Researcher: The target is a DUF4367 domain-containing protein from Candidatus Schekmanbacteria, possibly just one domain of it, and the binder is a 74-residue minibinder.

Target: MKKYSKIPYLALFLLLCFYSCNSKPLAPIKPPDSIGNLKLGKYKTGKEALKEIFMLHGRKMGLINGYVANYEEKDGKATVYYSVAKHEKLAKRLIDWMVKRIGNSHEIFKGLKKEQTGSQTFYSVYGMSQKHFFLCKDDKVIWIAADLQVANLVIEDFVKKII

Starting binder: EDEKKFDEYEKAYEKAYKIFKKIVNKDNKKYSDPKAAGKLMGKIALSLGASPEIAEEVANQVYYENVWLKKLQQ

Predicted complex (target, then binder):
């Protein structure tokens, strides 16, 4: 009956219910209007975004906010899956788990690399005809899928201006 | 406590995935279906001693990953 990692699921649910009786709803996080020369298209926030981010992780354990945003320009597209974890330690754990799982999935994602822009480290991997980036900063867990033509512009601008 | 549950989940996933991968490689058409893949992963995890809750979590992870991958291929 303890189901919460589920164990913390039941206990955390009870704690969250206790707090929820006395707290305001979390405000949606708005995606930026552009990344580089790519303009914001359709996006989701709040519960709708977290539902889609579940697909990325298989489970949304400990995610409390986020957005999924599509960006495009004539020559390429990018999608940003932006999430906020309950705390910084969980964000780091989720990134470490993603690295481990991608290492096991050589058929789909290839060329896993650890990279750095400024003081921000991130991982990159190729798959599905795109370059993918994933990183954490503080309590944020972020995955970016970008067409190859725009990928370098997207990660540089995202790290410099949005993080 | 949360870390112990995450560790338990990771161990169960990694043990089950080794067998899962072998079975999927032998019949990749059947297990291209996200529900079939998730169900197989959950059954393997149970057979290796995972609790029902952990087995459901690893099955869900495989299911949602495959749904997400199909979405990216649109």
């Amino acid at each position: 009956m303890k189901k919460y990692s589920k164990i913390p699921y039941l206990a955390l649910f009870l704690l969250l219910c206790f707090y929820s009786c006395n707290s305001k709803p979390l405000a949606p996080i708005k995606p930026p209007d552009s990344i580089g020369n790519l303009k914001l298209g359709k996006y989701k926030t709040g519960k709708e975004a977290l539902k889609e981010i579940f697909m990325l992780h298989g489970r949304k354990m400990g995610l409390i906010n986020g957005y999924v945003a599509n960006y495009e320009e004539k020559d390429g597209k990018a999608t940003v899956y932006y999430s906020v974890a309950k705390h910084e330690k969980l964000a780091k754990r989720l990134i470490d788990w993603m690295v481990k799982r991608i290492g096991n999935s050589h058929e789909i994602f290839k060329g896993l690399k650890k990279e750095q822009t400024g003081s921000q480290t991130f991982y990159s991997v190729y798959g599905m005809s795109q370059k993918h980036f994933f990183l954490c900063k503080d309590d944020k867990v972020i995955w970016i899928a970008a067409d190859l033509q725009v990928a370098n512009l997207v990660i540089e601008d995202f790290v410099k201006k949005i993080i | 406590e949360d870390e112990k549950k995450f560790d338990e989940y990771e161990k169960a996933y990694e043990k089950a995935y080794k067998i899962f991968k072998k079975i999927v490689n032998k019949d990749n058409k059947k297990y291209s279906d996200p529900k079939a893949a998730g169900k197989l992963m959950g059954k393997i995890a149970l057979s290796l001693g995972a609790s029902p809750e952990i087995a459901e979590e690893v099955a869900n992870q495989v299911y949602y990953e495959n749904v997400w991958l199909k979405k990216l291929q649109q």

What is the site like?

Modeller: It is mostly helices and loops, mixing hydrophobic and positively charged side chains. The binder's helix 1 lies along the target's Arg93, Trp97 and Lys100, while its helix 4 reaches Met55, Arg101 and Phe109. All structures and binding effects here are computed rather than measured. Each trial is compared with the parent sequence, the best design up to that point.

Researcher: What does the swap Y64F do in helix 4?

Modeller: Computed binding is about unchanged, so the parent sequence stays. Either ring rests against the target's Met55, suggesting that the hydroxyl adds little.

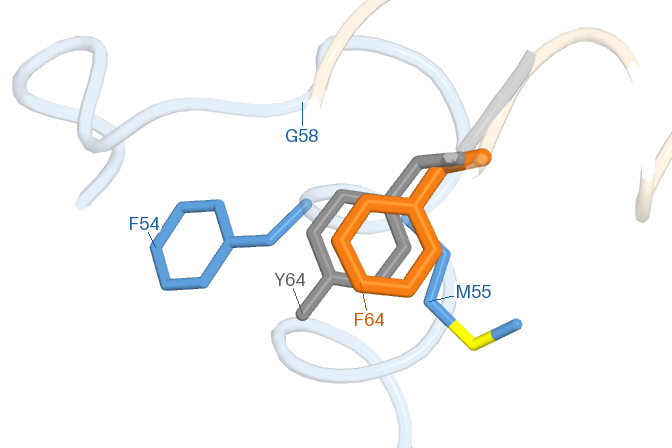
Y64F beside the target's Phe54, Met55 and Gly58, with the old side chain gray, the new one orange and target residues blue. Dashes in these pictures mark polar contacts in a single prediction; some don't hold up in repeat predictions, and the text doesn't count them.

Researcher: And D2E with E14F, in helix 1?

Modeller: The predicted effect is positive, and both enter the parent sequence. Position 14 trades a salt bridge to the target's Lys100 for a ring touching Trp97, Lys100, Arg101 and Asn104. Glu2 only grazes the target's His87. The broad new contact is the likelier cause, though the swaps are not separated.

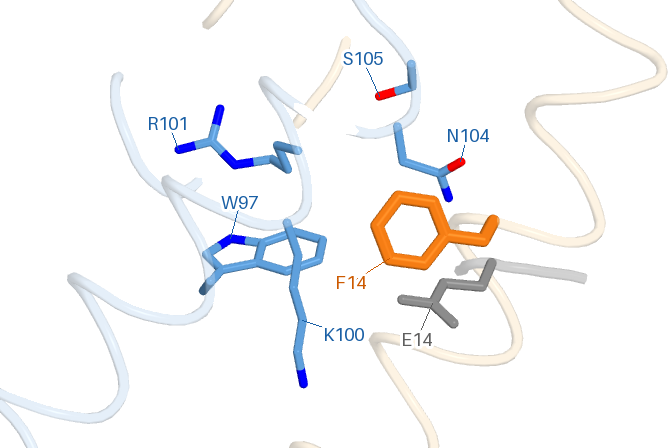
E14F with the target's Trp97, Lys100, Arg101 and Asn104.

Researcher: What about Y17M, further along that helix?

Modeller: Predicted binding holds level, and the swap is not kept. Methionine settles against the target's Ser105, which tyrosine only brushes, but this small polar neighbour probably offers little hydrophobic surface to bury.

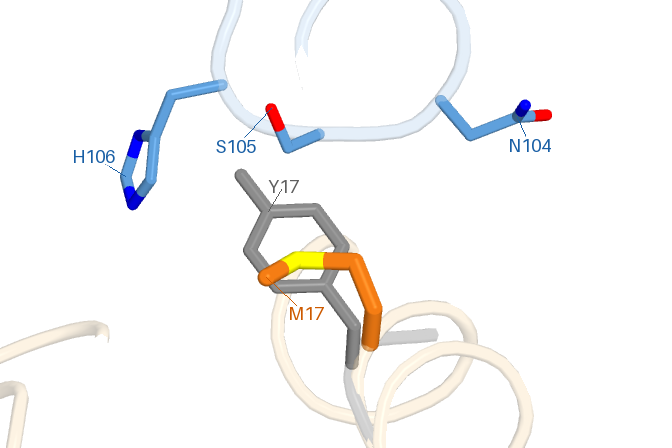
Y17M near the target's Asn104, Ser105 and His106.

Researcher: How does Y13F fare, also in helix 1?

Modeller: It is a better predicted binder and becomes the parent sequence. Both rings touch the target's Trp97 and Arg101, so the contacts do not explain the gain. Perhaps the hydroxyl is costly to bury there.

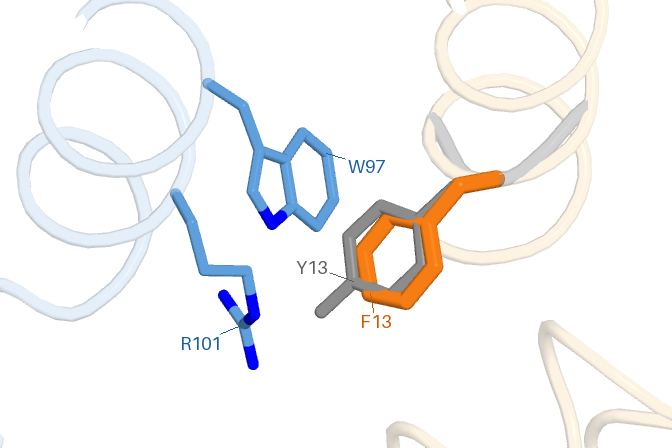
Y13F by the target's Trp97 and Arg101, with the old binder laid onto the new pose.

Researcher: And E3Y, near the start of helix 1?

Modeller: The predicted effect is neutral, so Glu3 stays. Glutamate hardly reaches the target's Lys89, whereas tyrosine lies against His87, Lys89 and Leu90 and hydrogen-bonds to His87. More contact does not automatically improve a prediction.

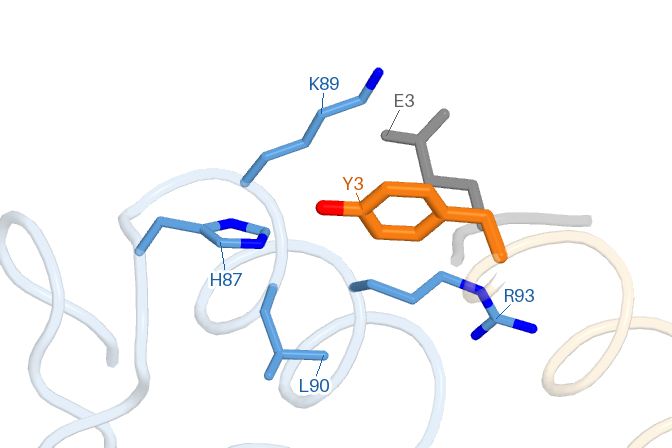
E3Y beside the target's His87, Lys89 and Leu90.

Researcher: What happens with Y9F, in the same helix?

Modeller: Computed binding goes up, and Phe9 joins the parent sequence. The ring keeps the target's Trp97 and adds Arg59, while the binder's Val67 now meets the target's Met55. A less polar ring may fit better between the tryptophan and the arginine's hydrocarbon stem.

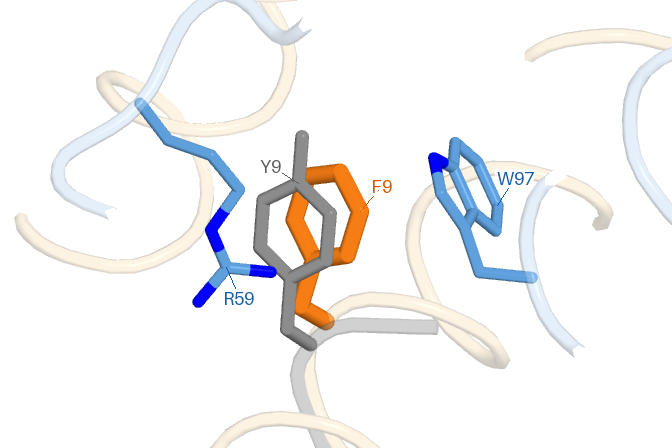
Y9F with the target's Arg59 and Trp97.

Researcher: What of F13D and N25D in helix 1, with N60L in helix 4?

Modeller: The predicted effect is strongly negative, and none is kept. Asp13 hydrogen-bonds to the target's Trp97 and pairs with Arg101, but the ring that covered them is gone. Asp25 brings a like charge near the target's Glu107, and Leu60 touches its Arg59. The binder's Glu10 also loses the target's Trp97 and Lys100. Lost packing and repulsion could both contribute.

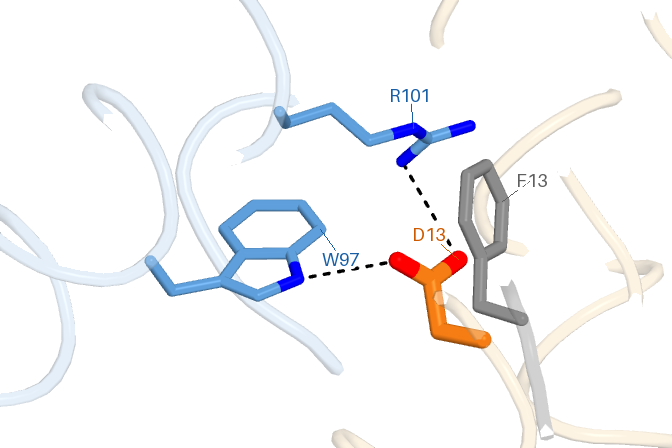
F13D beside the target's Trp97 and Arg101.

Researcher: And F14L alone?

Modeller: Computed binding goes down, so Phe14 remains. Leucine still reaches the target's Trp97, Lys100 and Asn104, but misses Arg101. Hydrophobicity alone seems insufficient without the breadth of the ring.

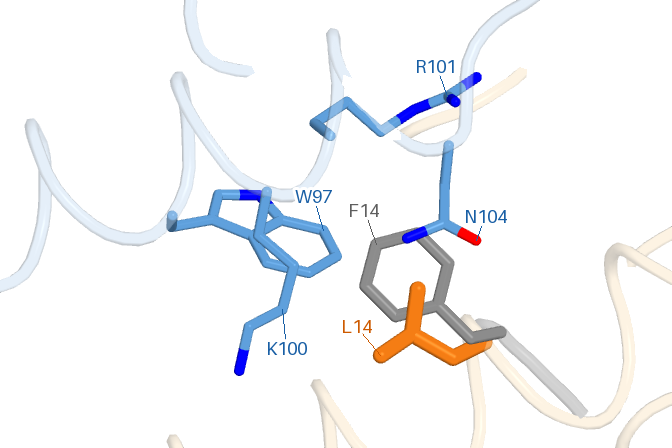
F14L with the target's Trp97, Lys100, Arg101 and Asn104.

Researcher: How about F6M, F9Y and F14Y together in helix 1?

Modeller: That is a much poorer predicted binder, and the parent sequence stands. The pose shifts. Met6 gives up the target's Met61 and Leu90 and gains Arg59, while Tyr9 keeps the same partners. Tyr14 hydrogen-bonds to the target's Asn104 and retains Trp97, but leaves Lys100 and Arg101. No single swap can be blamed, although F9Y undoes an earlier gain.

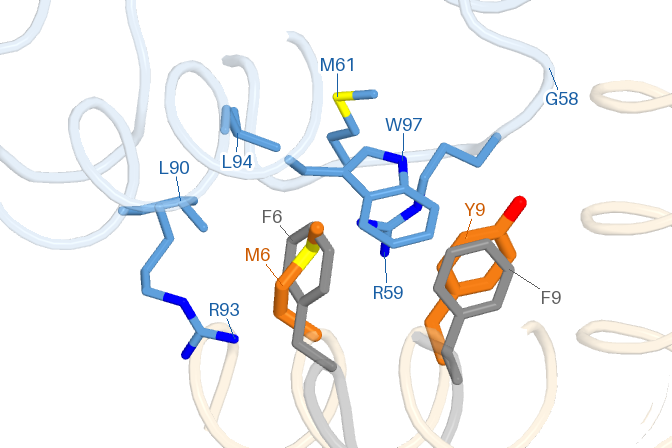
F6M and F9Y near the target's Arg59, Met61, Leu90, Arg93, Leu94 and Trp97.

Researcher: What do F13Y, N25K and Y64F do?

Modeller: Their predicted effect is negative, and they are dropped. Tyr13 holds the target's Trp97 but loses Arg101. Lys25 finds no lasting partner where asparagine skimmed the target's Glu107, and Phe64 adds the target's Phe54 to Met55. The restored hydroxyl at 13 is a reasonable suspect, since removing it helped.

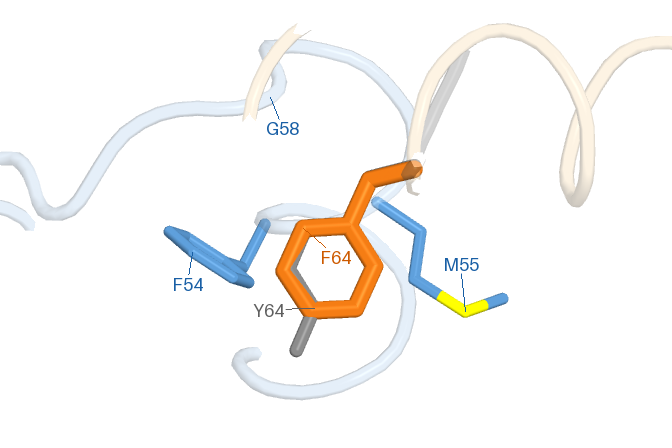
Y64F beside the target's Phe54, Met55 and Gly58.

Researcher: And Y64F with L69I and L72Q, all in helix 4?

Modeller: Computed binding goes up, and all three pass into the parent sequence. Phe64 stays on the target's Met55, Ile69 keeps Ile108 but loses Phe109, and Gln72 meets Met128 as leucine did. The binder's Trp68 exchanges the target's Trp143 for Met128. These contacts offer no clear explanation. Y64F alone was neutral earlier, so the other swaps or the combination may be responsible.

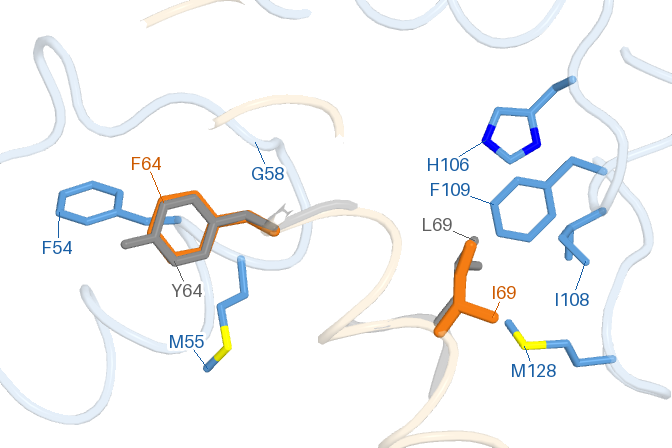
Y64F and L69I with the target's Met55, Ile108, Phe109 and Met128.

Researcher: Back in helix 1, what about E3Y with E10V?

Modeller: Computed binding goes down sharply, so neither is kept. Tyr3 replaces a salt bridge to the target's Lys89 with packing against Lys89, Leu90 and Arg93. Val10 still touches the target's Trp97 but cannot make glutamate's salt bridges to Arg93 and Lys100. The binder's Trp68 also loses the target's Met55 and Tyr81. E10V looks the likelier cause, though E3Y was neutral only in an earlier parent sequence.

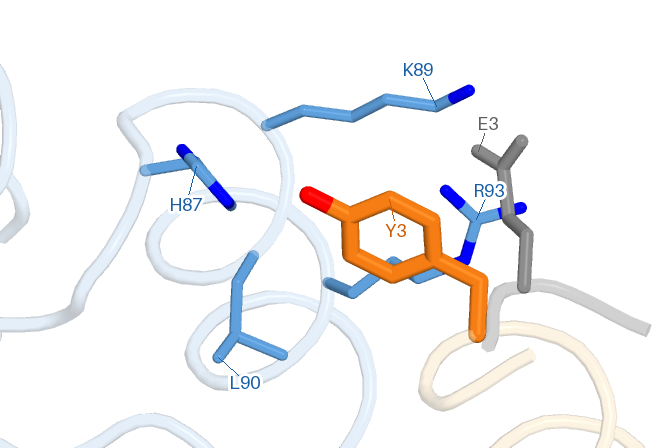
E3Y near the target's Lys89, Leu90 and Arg93.

Researcher: What does N60E do in helix 4?

Modeller: It makes no real difference to predicted binding, and Asn60 stays. Asparagine just brushes the target's Gly58, and glutamate its Phe54, so this position appears peripheral.

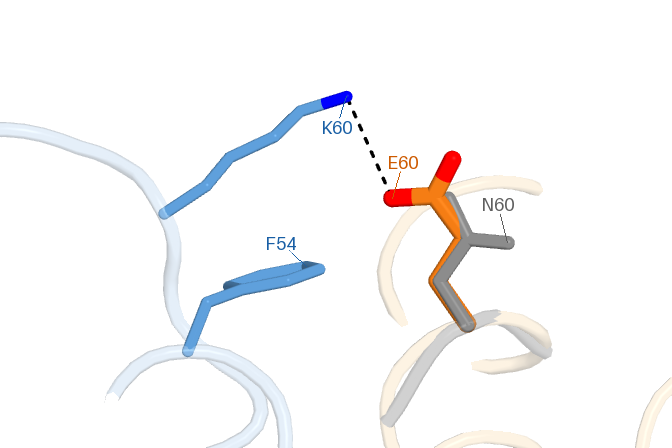
N60E near the target's Phe54 and Lys60.

Researcher: And E10I, Q61N and E65T, spanning both helices?

Modeller: They give a poorer predicted binder and are set aside. Ile10 keeps the target's Trp97 but forfeits the salt bridges to Arg93 and Lys100. Asn61 loses the target's Trp97, adding hydrogen bonds to Arg101 and the Gly58 backbone. Thr65 has a hydrogen bond to the target's Arg101 in place of packing and a salt bridge. Neutral side chains may serve this positive surface less well than acids.

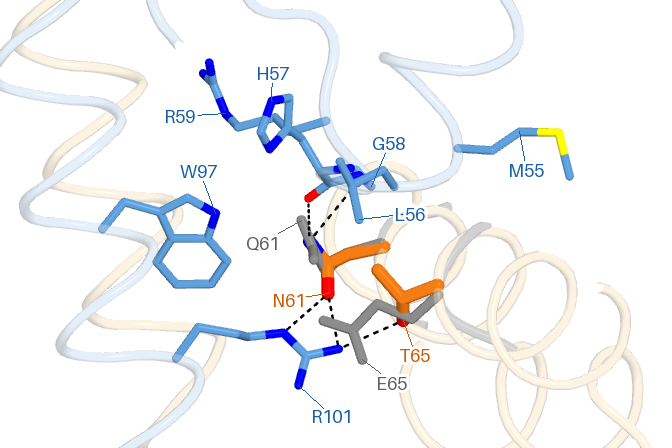
Q61N and E65T with the target's His57, Gly58, Trp97 and Arg101.

Researcher: How do E3W and F6M fare in helix 1?

Modeller: The predicted effect is negative, leaving the parent sequence as it is. Trp3 lies against the target's Lys89 and Arg93 but sacrifices the salt bridge to Lys89. Met6 holds the target's Arg93 and Leu94, losing Arg59, Leu90 and Trp97. The slimmer side chain probably fills this patch less well, though either swap could contribute.

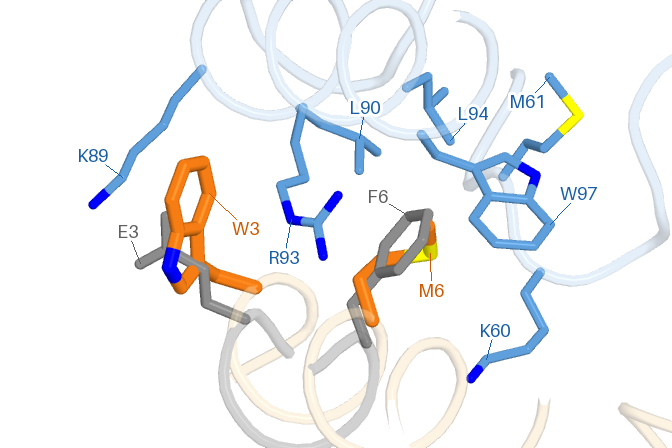
F6M and E3W beside the target's Lys89, Leu90, Arg93, Leu94 and Trp97.

Researcher: And D7W, in the same helix?

Modeller: Computed binding goes down, so Asp7 is retained. Aspartate forms a salt bridge with the target's Arg93, which tryptophan scarcely reaches. A charge pair seems to be lost with little in return.

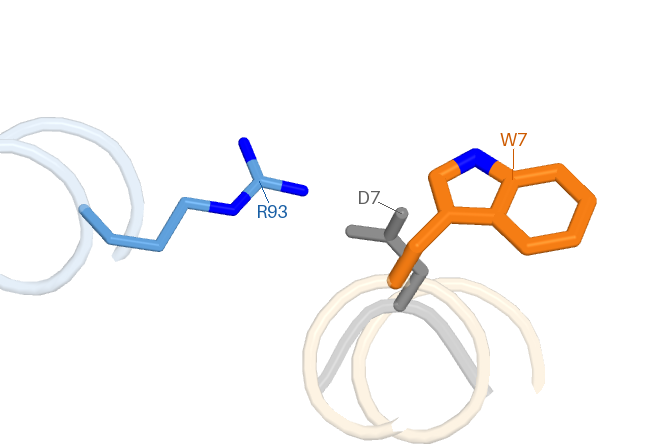
D7W beside the target's Arg93.

Researcher: What about F14Q?

Modeller: It is a far poorer predicted binder and is not kept. Glutamine only skims the target's Trp97, Lys100 and Asn104 and misses Arg101, all of which the ring covers. With leucine's smaller loss, this suggests that both size and nonpolar surface matter here.

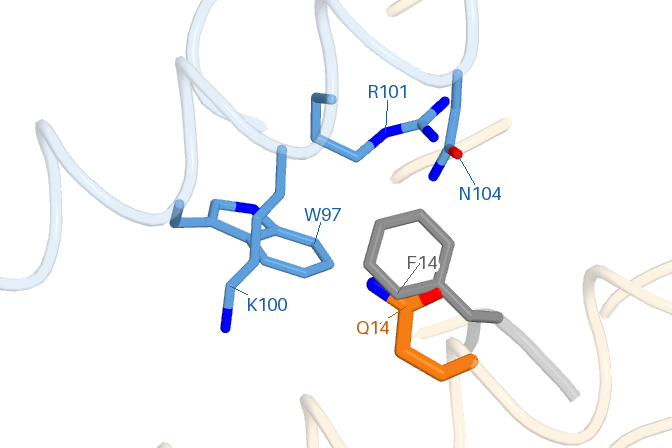
F14Q with the target's Trp97, Lys100, Arg101 and Asn104.

Researcher: And Y17D?

Modeller: Computed binding stays about the same, and the parent sequence keeps Tyr17. Tyrosine rests on the target's Arg101, while aspartate has no persistent partner, and the binder's Lys21 gains a hydrogen bond to the target's Ser105 backbone. As with methionine, the position appears tolerant.

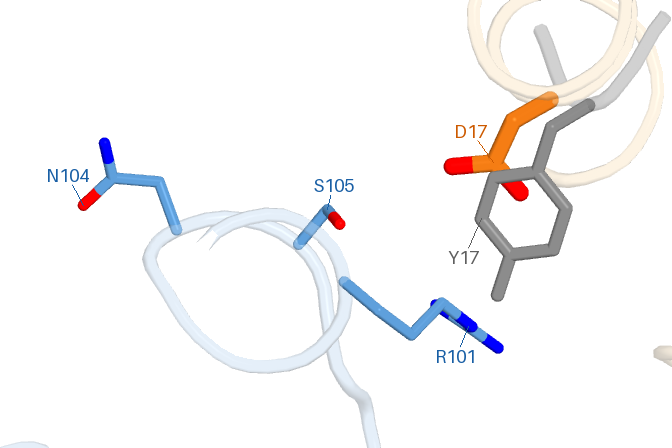
Y17D near the target's Arg101, Asn104 and Ser105.

Researcher: Which design is best overall?

Modeller: The one carrying D2E, Y9F, Y13F, E14F, Y64F, L69I and L72Q. It is a far better predicted binder than the start, with a confidently modelled interface.

Final binder: EEEKKFDEFEKAFFKAYKIFKKIVNKDNKKYSDPKAAGKLMGKIALSLGASPEIAEEVANQVYFENVWIKKQQQ

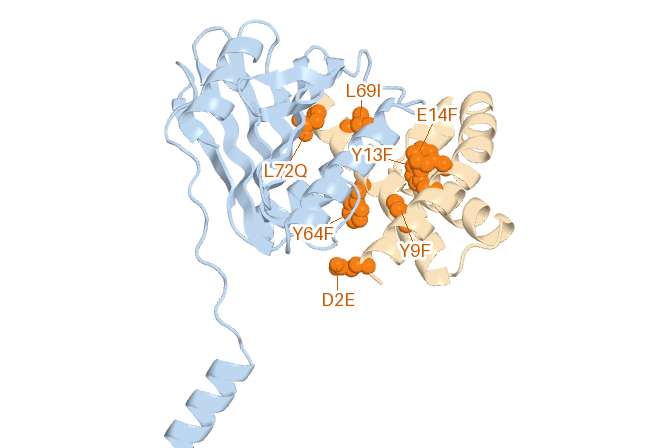
The whole final complex, with the target pale blue, the binder pale orange and the side chains that differ from the start as orange spheres.

Researcher: So what does this target want from a binder?

Modeller: The predictions favor phenylalanines at binder positions 6, 9, 13 and 14, clustered around the target's Trp97. Single swaps support 9, 13 and 14, while 6 changes only alongside other positions. They also favor acids facing the target's positive charges: Asp7 to Arg93 and, on evidence from combined swaps, Glu10 to Arg93 and Lys100, and Glu65 to Arg101.

In helix 4, the best model sets Phe64, Val67 and Trp68 against the target's Met55, Ile69 against Ile108, and Gln72 against Met128, though their individual worth is unresolved. Binder positions 17 and 60 tolerate the single swaps tried. The predictions argue against tyrosine at 9 or 13, a smaller or polar side chain at 14, and trading the acids at 7 and 10 for hydrophobic residues.